# Fitting an antibody to an acidic patch on a DUF4258 protein

Carboxylates pose a problem for a binder: covering them strips away water, a cost that well-placed charges or hydrogen bonds must repay. This site, on a DUF4258 domain-containing protein from Syntrophomonadaceae, mixes several such groups with nonpolar side chains. All structures and outcomes here are computed; none is measured.

Target sequence: MDILQVIRKLAADGEYEVTSHCLTEMDKDSISLDQIENTILYGNISKRNPKQERYTFKWKTIMCCIEMVRDGNVFYMTVITAGRERR

Starting antibody Fv: VH: QVQLVQSGAEVKKPGASVKVSCKASGYDINDDPINWVRQATGQGLEWMGGMYPADGETGYAQKFQGRVTMTTNTAISTAYMELSSLRSEDTAVYYCVRAIYRDTRRGDYWILDPWGQGTLVTVSS VL: QSVLTQPPSASGTPGQRVTISCSGSSSNFAGLIISWYQQLPGTAPKLLIYSNKRRASGVPDRFSGSKSGTSASLAIGGLQSEDEADYYCAAADSSVPFGVVFGGGTRLTVL

Co-folded model of the target and the binder:
Amino acid sequence: MDILQVIRKLAADGEYEVTSHCLTEMDKDSISLDQIENTILYGNISKRNPKQERYTFKWKTIMCCIEMVRDGNVFYMTVITAGRERR
Amino acid sequence: QVQLVQSGAEVKKPGASVKVSCKASGYDINDDPINWVRQATGQGLEWMGGMYPADGETGYAQKFQGRVTMTTNTAISTAYMELSSLRSEDTAVYYCVRAIYRDTRRGDYWILDPWGQGTLVTVSS
Amino acid sequence: QSVLTQPPSASGTPGQRVTISCSGSSSNFAGLIISWYQQLPGTAPKLLIYSNKRRASGVPDRFSGSKSGTSASLAIGGLQSEDEADYYCAAADSSVPFGVVFGGGTRLTVL
């Protein structure tokens, strides 16, 4: 099973949760949920932390970090932070 | 680890007030609301209200409007619940609990975790 | 205001499977997201299930949650004596900031 395929499927299906911290950062930087989904679907993975099950995606100026929780054969995804980068 | 530790048991007379403290450790108290939930002996859980330390916003159950005040002292990571005009039916265990917000495509909700150990308040004449 | 209804009691013998229901009195139940809390005798409640079916960290997999548009259920398989506790469902109450509504609770007895 390819974890990236799982993450992108969860994003495409809208099967994820967003933390209050992430929502606050999205509001500060004017990032929508659709832009978060696009960042996961079409962006590049820029960082992996398998010990914490965290993955950072970048697309255009947007970054987001997701956290995966495994419960048997089921995965749960939470978007824990997001923001814009300057070039 | 995240932990909420509450002040000790109290005995009050009808008409008095009580102020229960809840000290947080292991996280920044400004990150999440603190809710207060009470439970009379042999009864269910009753949400009383919540307070977001970062901006001071409060929400109180209609039943307690006018009698309850929830505050914080963020310098010492401590939340407070004060209940005035006490009656015998206010005898209960009072819990503080961290409320974690989650947004989803289907709606939003609160995760209540962790809970304080509880504070017994006895109101008797 | 939303009301969550639970049976007041449930019972089972060790090794059996028990379910505890949680239902709403209004048509908006389908939009609610249900959490479950376990309260062992003499202790504070503990988070058991959140987001309808997600187990909290450290919760055994014999606990499971499910939800339909009309009810939610907590299932406990392989029942053990330490499962004897009160169980509460909960949902957000959007009528008040930070609002939460609890079900009336179900006392589970292990015979």

Numbering runs sequentially along each chain. VH CDR-H3 supplies most of the starting contacts, joined by VL CDR-L2. Each design is compared with its parent, the best design so far.

## Lysine in place of VL Ser51

Ser51, in CDR-L2, hydrogen-bonds to target Glu17. What does a positive charge do here?

Prediction: The modelled interface deteriorates sharply. No reliable pose emerges, perhaps because lysine is too long for the space serine occupies.

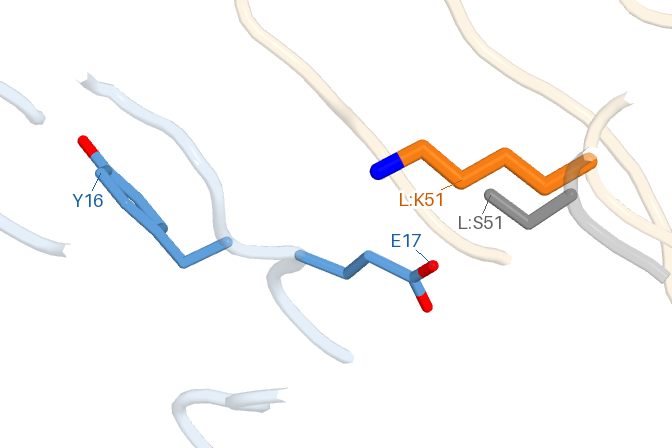
Lysine in place of VL Ser51 near target Tyr16 and Glu17, with the old side chain gray, the new one orange and target residues blue. In every panel, a dashed line is a polar contact in that particular model; only those that persist from model to model count as bonds in the text.

## Lysine in place of VH Arg102

Arg102, in CDR-H3, lies against target Glu17 and forms a salt bridge with it. Are the two cations interchangeable?

Prediction: This design is predicted to bind far more weakly, and its placement is uncertain. Arginine's flat guanidinium, with several hydrogen-bond donors, may matter beyond its charge.

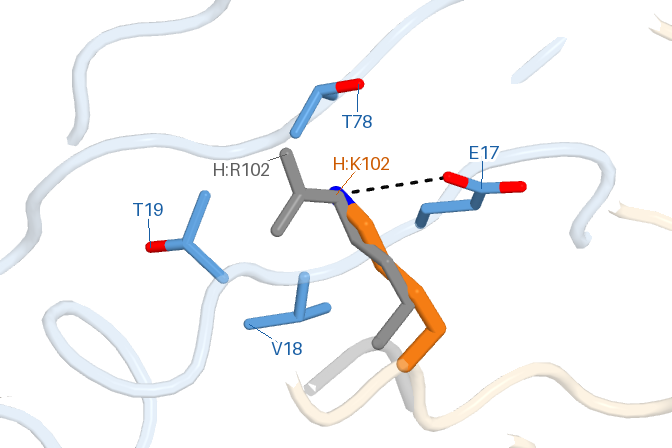
Lysine in place of VH Arg102, with target Glu17, Val18, Thr19 and Thr78.

## Phenylalanine in place of VH Thr104

Thr104, in CDR-H3, rests against target Glu17. How does an aromatic ring fare?

Prediction: A large deterioration follows, and the model settles on no convincing complex. The ring may crowd the loop, and it lacks threonine's hydroxyl.

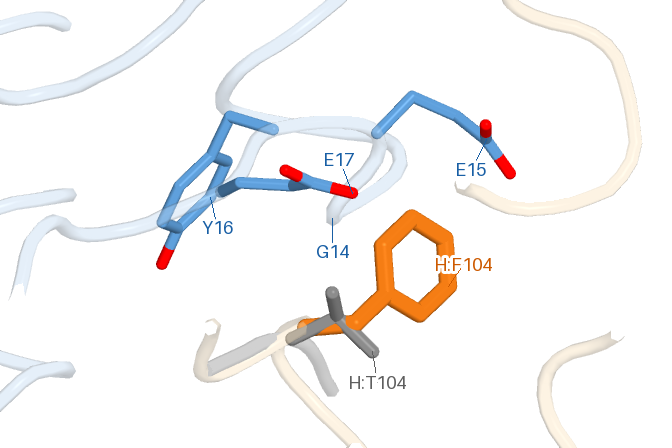
Phenylalanine in place of VH Thr104, with target residues Gly14 to Glu17.

## Alanine in place of VH Thr104

What happens when the side chain touching target Glu17 shrinks to a methyl group?

Prediction: Modelled binding is much weaker, with no dependable pose. Crowding cannot explain this, so threonine probably contributes something through its shape or hydroxyl.

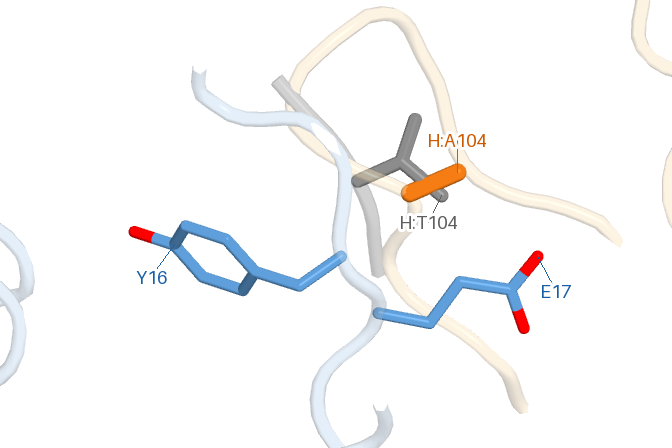
Alanine in place of VH Thr104, with target Tyr16 and Glu17.

## Glutamine in place of VH Tyr109

Tyr109, in CDR-H3, both touches and hydrogen-bonds to target Glu17. Can an amide do that job?

Prediction: The modelled interface deteriorates greatly and the docking becomes uncertain. Glutamine can donate a hydrogen bond but likely lacks the ring's reach and rigidity.

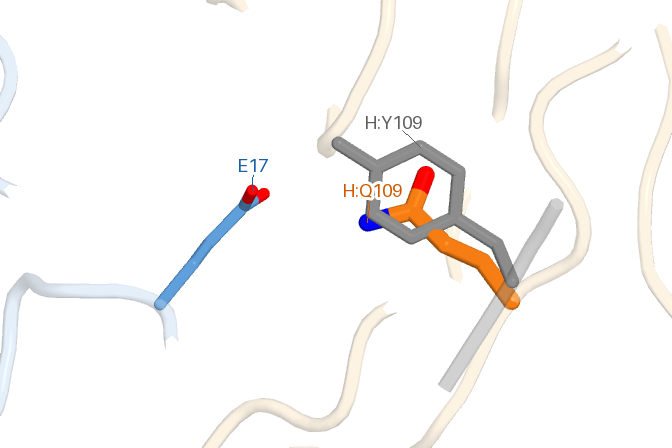
Glutamine in place of VH Tyr109, with target Glu17.

## Tyrosine in place of VH Arg102

How does a hydroxyl-bearing ring compare with the arginine that pairs with target Glu17?

Prediction: Far weaker binding is expected, without a trustworthy pose. Together with the lysine result, this suggests a need for both arginine's charge and its geometry.

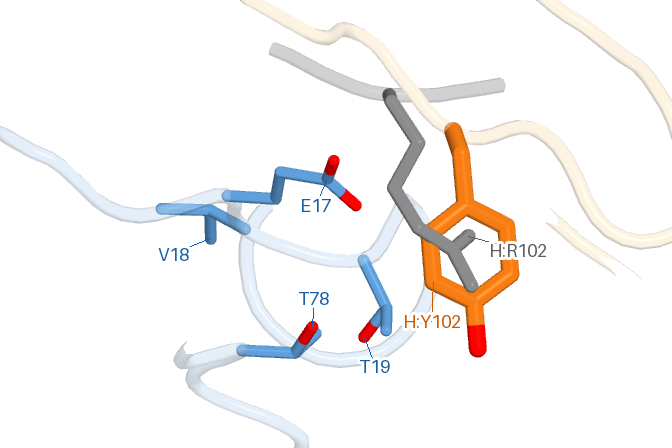
Tyrosine in place of VH Arg102, with target Glu17, Val18, Thr19 and Thr78.

## Isoleucine in place of VH Thr104

Isoleucine branches at the β-carbon, as threonine does. Is that what the contact with target Glu17 requires?

Prediction: The design is predicted to bind much more weakly and cannot be placed with confidence. Branching alone seems insufficient; the hydroxyl, absent from all three replacements so far, may count.

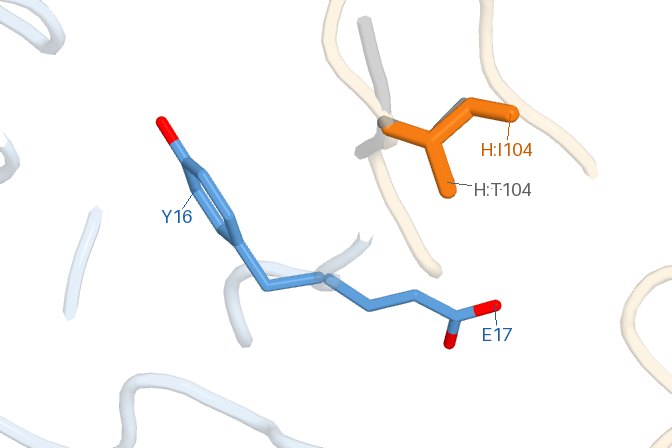
Isoleucine in place of VH Thr104, with target Tyr16 and Glu17.

## Asparagine in place of VH Thr104, threonine in place of VL Ser51

Both original residues contact target Glu17, Thr104 by packing and Ser51 by a hydrogen bond. What follows when both change but stay polar?

Prediction: The modelled interface deteriorates severely, leaving no clear pose. This design cannot tell us which mutation is responsible.

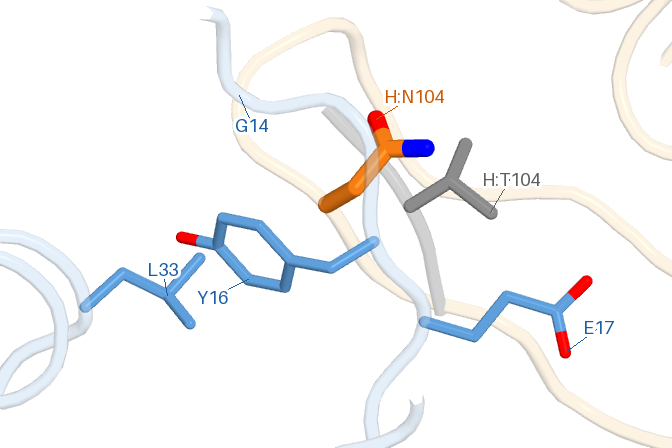
Asparagine in place of VH Thr104, with target Gly14, Tyr16, Glu17 and Leu33.

## Threonine in place of VL Ser51

Threonine retains a hydroxyl like the one bonded to target Glu17. What does this mutation do by itself?

Prediction: Computed binding weakens greatly, again without a reliable pose. Even one added methyl may crowd the site or misalign the hydroxyl. This could account for the preceding result, so the effect of VH Asn104 remains unknown.

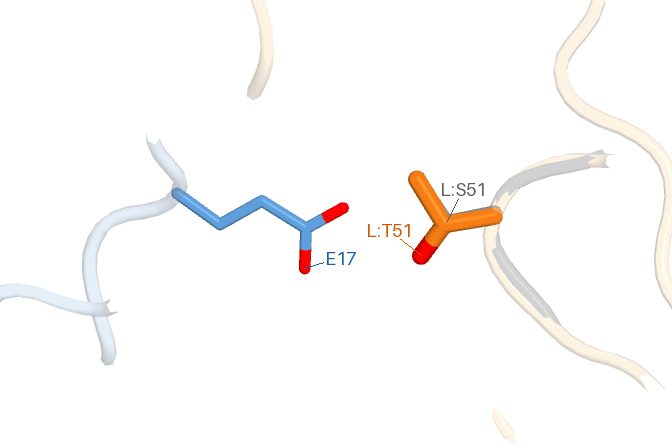
Threonine in place of VL Ser51, laid onto the parent's pose beside target Glu17.

## Threonine in place of VH Arg105

Arg105, in CDR-H3, lies against target Gly14 and Leu33 and forms salt bridges with Asp34 and Glu37. How does a short, neutral residue compare?

Prediction: The modelled interface is much poorer and its arrangement unresolved. Threonine presumably can neither span the nonpolar surface nor balance the two carboxylates.

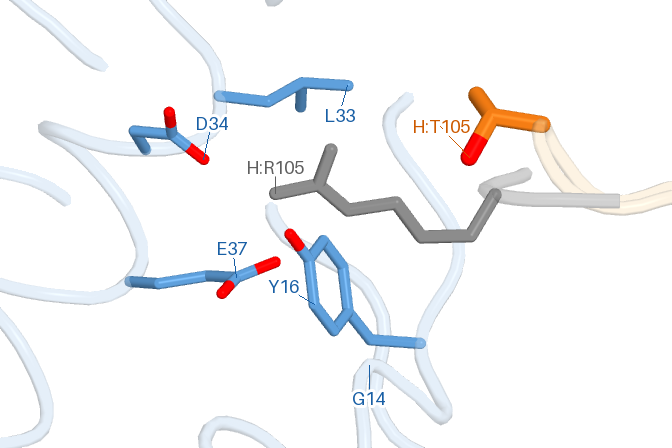
Threonine in place of VH Arg105, with target Gly14, Tyr16, Leu33, Asp34 and Glu37.

## Methionine in place of VH Tyr101

Tyr101, in CDR-H3, covers target Ser20 and Leu23. Does a flexible hydrophobic chain suit this spot?

Prediction: The design is predicted to bind more weakly, though the drop is smaller than the earlier ones. Its pose is uncertain. Methionine may only partly replace the ring's broad surface.

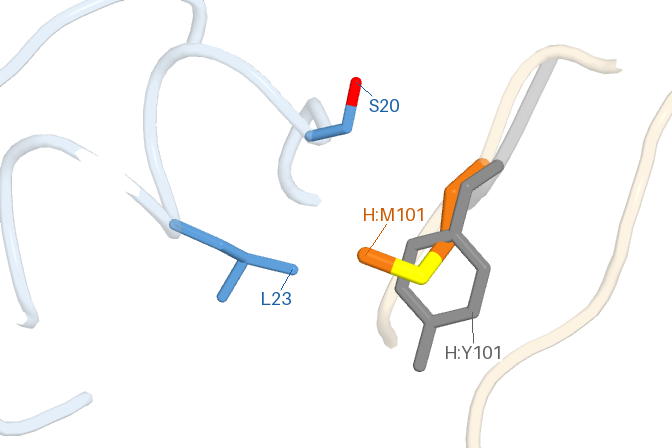
Methionine in place of VH Tyr101, with target Ser20 and Leu23.

## Aspartate in place of VH Tyr109

What does an acid do where tyrosine touches and hydrogen-bonds to target Glu17?

Prediction: The modelled interface deteriorates markedly, and no credible pose appears. Like glutamine, aspartate gives up the ring, and it probably also repels the glutamate.

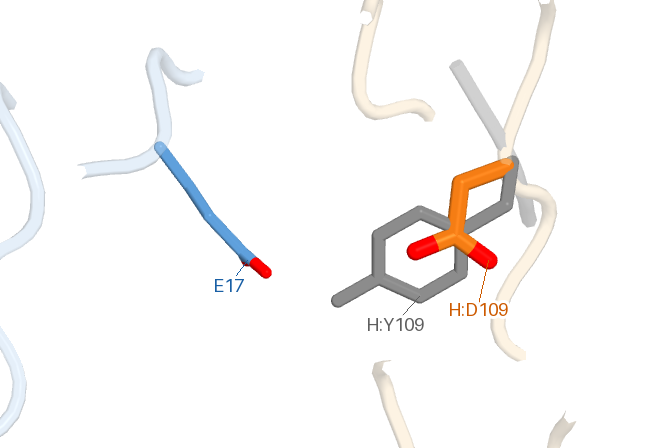
Aspartate in place of VH Tyr109, laid onto the parent's pose beside target Glu17.

## Aspartate in place of VL Ser51

Can a short carboxylate stand in for the hydroxyl bonded to target Glu17?

Prediction: Much weaker binding is computed, with no settled pose. Charge repulsion is plausible, but all three replacements are larger than serine, pointing to limited room as a shared cause.

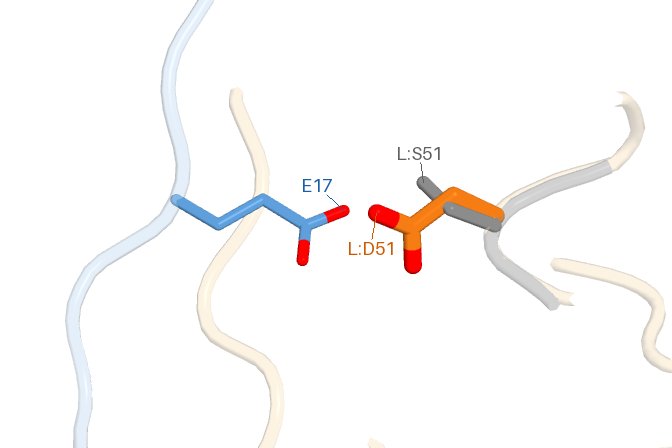
Aspartate in place of VL Ser51, laid onto the parent's pose beside target Glu17.

## Aspartate in place of VH Tyr52

Tyr52, in CDR-H2, makes no lasting contact with the target. Does changing it matter?

Prediction: The modelled interface improves, and this design becomes the parent. Asp52 has no steady target contact either, so contacts do not explain the gain.

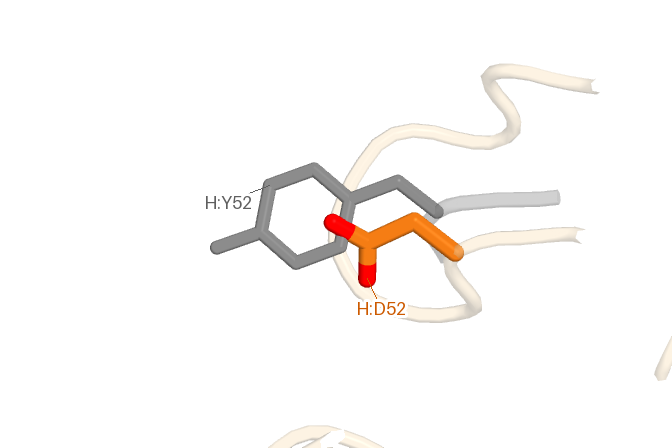
Aspartate in place of VH Tyr52, with no target residue close enough to draw.

## Leucine in place of VH Asp103

Asp103, in CDR-H3, touches target Leu23, and its backbone hydrogen-bonds to that of target Val18. What does a nonpolar residue of similar size do?

Prediction: The design is predicted to bind far more tightly, and Leu103 joins Asp52 in the parent. The backbone bond persists, but the Leu23 contact disappears, and VL Arg54 loses its packing and salt bridge with target Glu17. Since no contact is added, the gain may come from removing a negative charge beside nonpolar residues on an acidic surface.

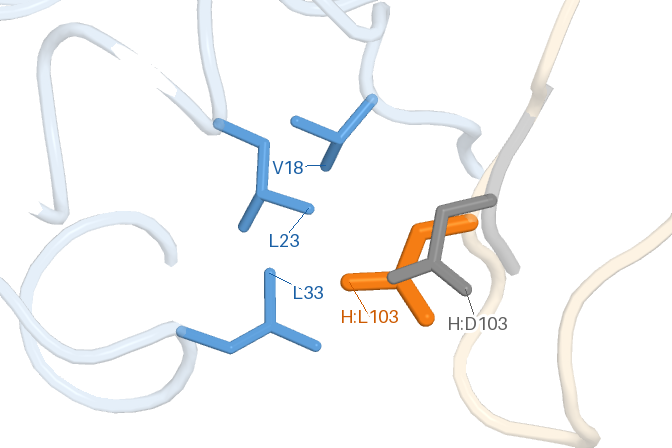
Leucine in place of VH Asp103, with target Val18, Leu23 and Leu33.

## Isoleucine in place of VH Leu103

Leu103's one steady contact is the backbone bond to target Val18. How does its isomer compare?

Prediction: The modelled interface deteriorates, so leucine stays. Ile103 keeps the backbone bond and touches target Val18 and Leu23, and VL Arg54 regains its salt bridge to target Glu17. However, VH Tyr101 loses contact with target Leu23, perhaps because β-branching shifts the loop. Extra contacts need not mean a better fit.

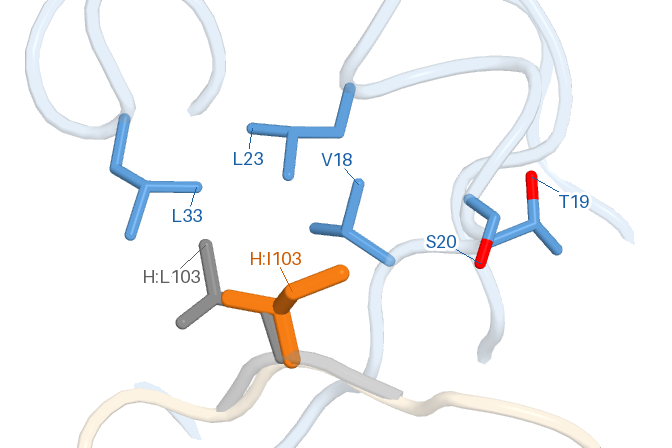
Isoleucine in place of VH Leu103, with target Val18, Thr19, Ser20, Leu23 and Leu33.

## Histidine in place of VH Leu103, asparagine in place of VL Gly31

Leu103 bonds to the backbone of target Val18, while Gly31, in CDR-L1, has no consistent target contact. What do these mutations do together?

Prediction: Tighter binding is predicted, and both are kept. His103 preserves the backbone bond and nestles against target Val18, Leu23 and Leu33, while VH Tyr101 still touches Leu23. Asn31 makes no steady target contact. The ring's fit is a plausible cause, but neither mutation is tested alone.

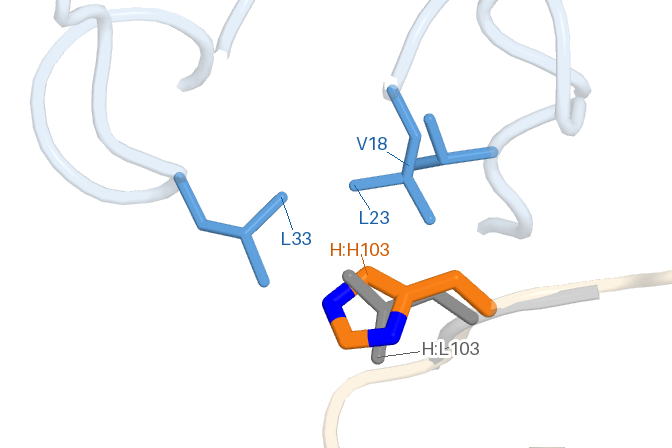
Histidine in place of VH Leu103, with target Val18, Leu23 and Leu33.

## What this target wants from a binder

The best design carries VH Asp52, VH His103 and VL Asn31. Its interface is modelled with confidence, and it is predicted to bind far more tightly than the starting antibody.

Final Fv: VH: QVQLVQSGAEVKKPGASVKVSCKASGYDINDDPINWVRQATGQGLEWMGGMDPADGETGYAQKFQGRVTMTTNTAISTAYMELSSLRSEDTAVYYCVRAIYRHTRRGDYWILDPWGQGTLVTVSS VL: QSVLTQPPSASGTPGQRVTISCSGSSSNFANLIISWYQQLPGTAPKLLIYSNKRRASGVPDRFSGSKSGTSASLAIGGLQSEDEADYYCAAADSSVPFGVVFGGGTRLTVL

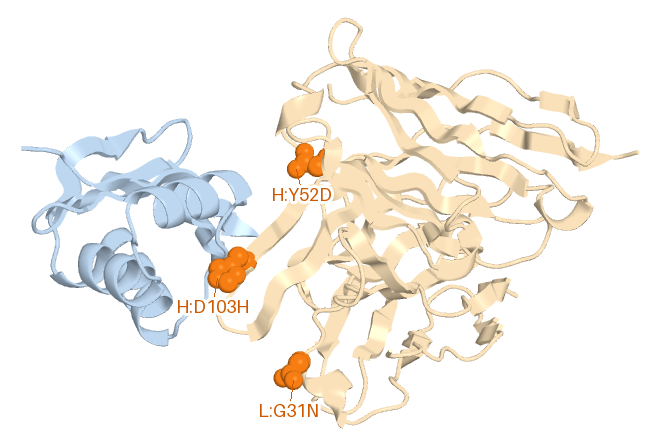
The whole final complex, with the target pale blue, the binder pale orange and side chains that differ from the start as orange spheres.

The predictions favor a precise set of partners around target Glu17: arginine at VH 102, threonine at VH 104, tyrosine at VH 109 and a small serine at VL 51. They also favor VH Arg105, reaching target Asp34 and Glu37, and the ring of VH Tyr101 over target Ser20 and Leu23. Salt bridges from VH Arg106 to target Glu15 and from VL Arg55 to target Asp71 persist but are untested.

At VH 103, they favor keeping the backbone bond to target Val18 with leucine or, alongside VL Asn31, histidine. Aspartate at VH 52 helps for reasons the contacts leave open.

The changes to avoid, by these predictions, are even conservative swaps among those four Glu17 partners, added acids beside that glutamate, and aspartate or isoleucine at VH 103.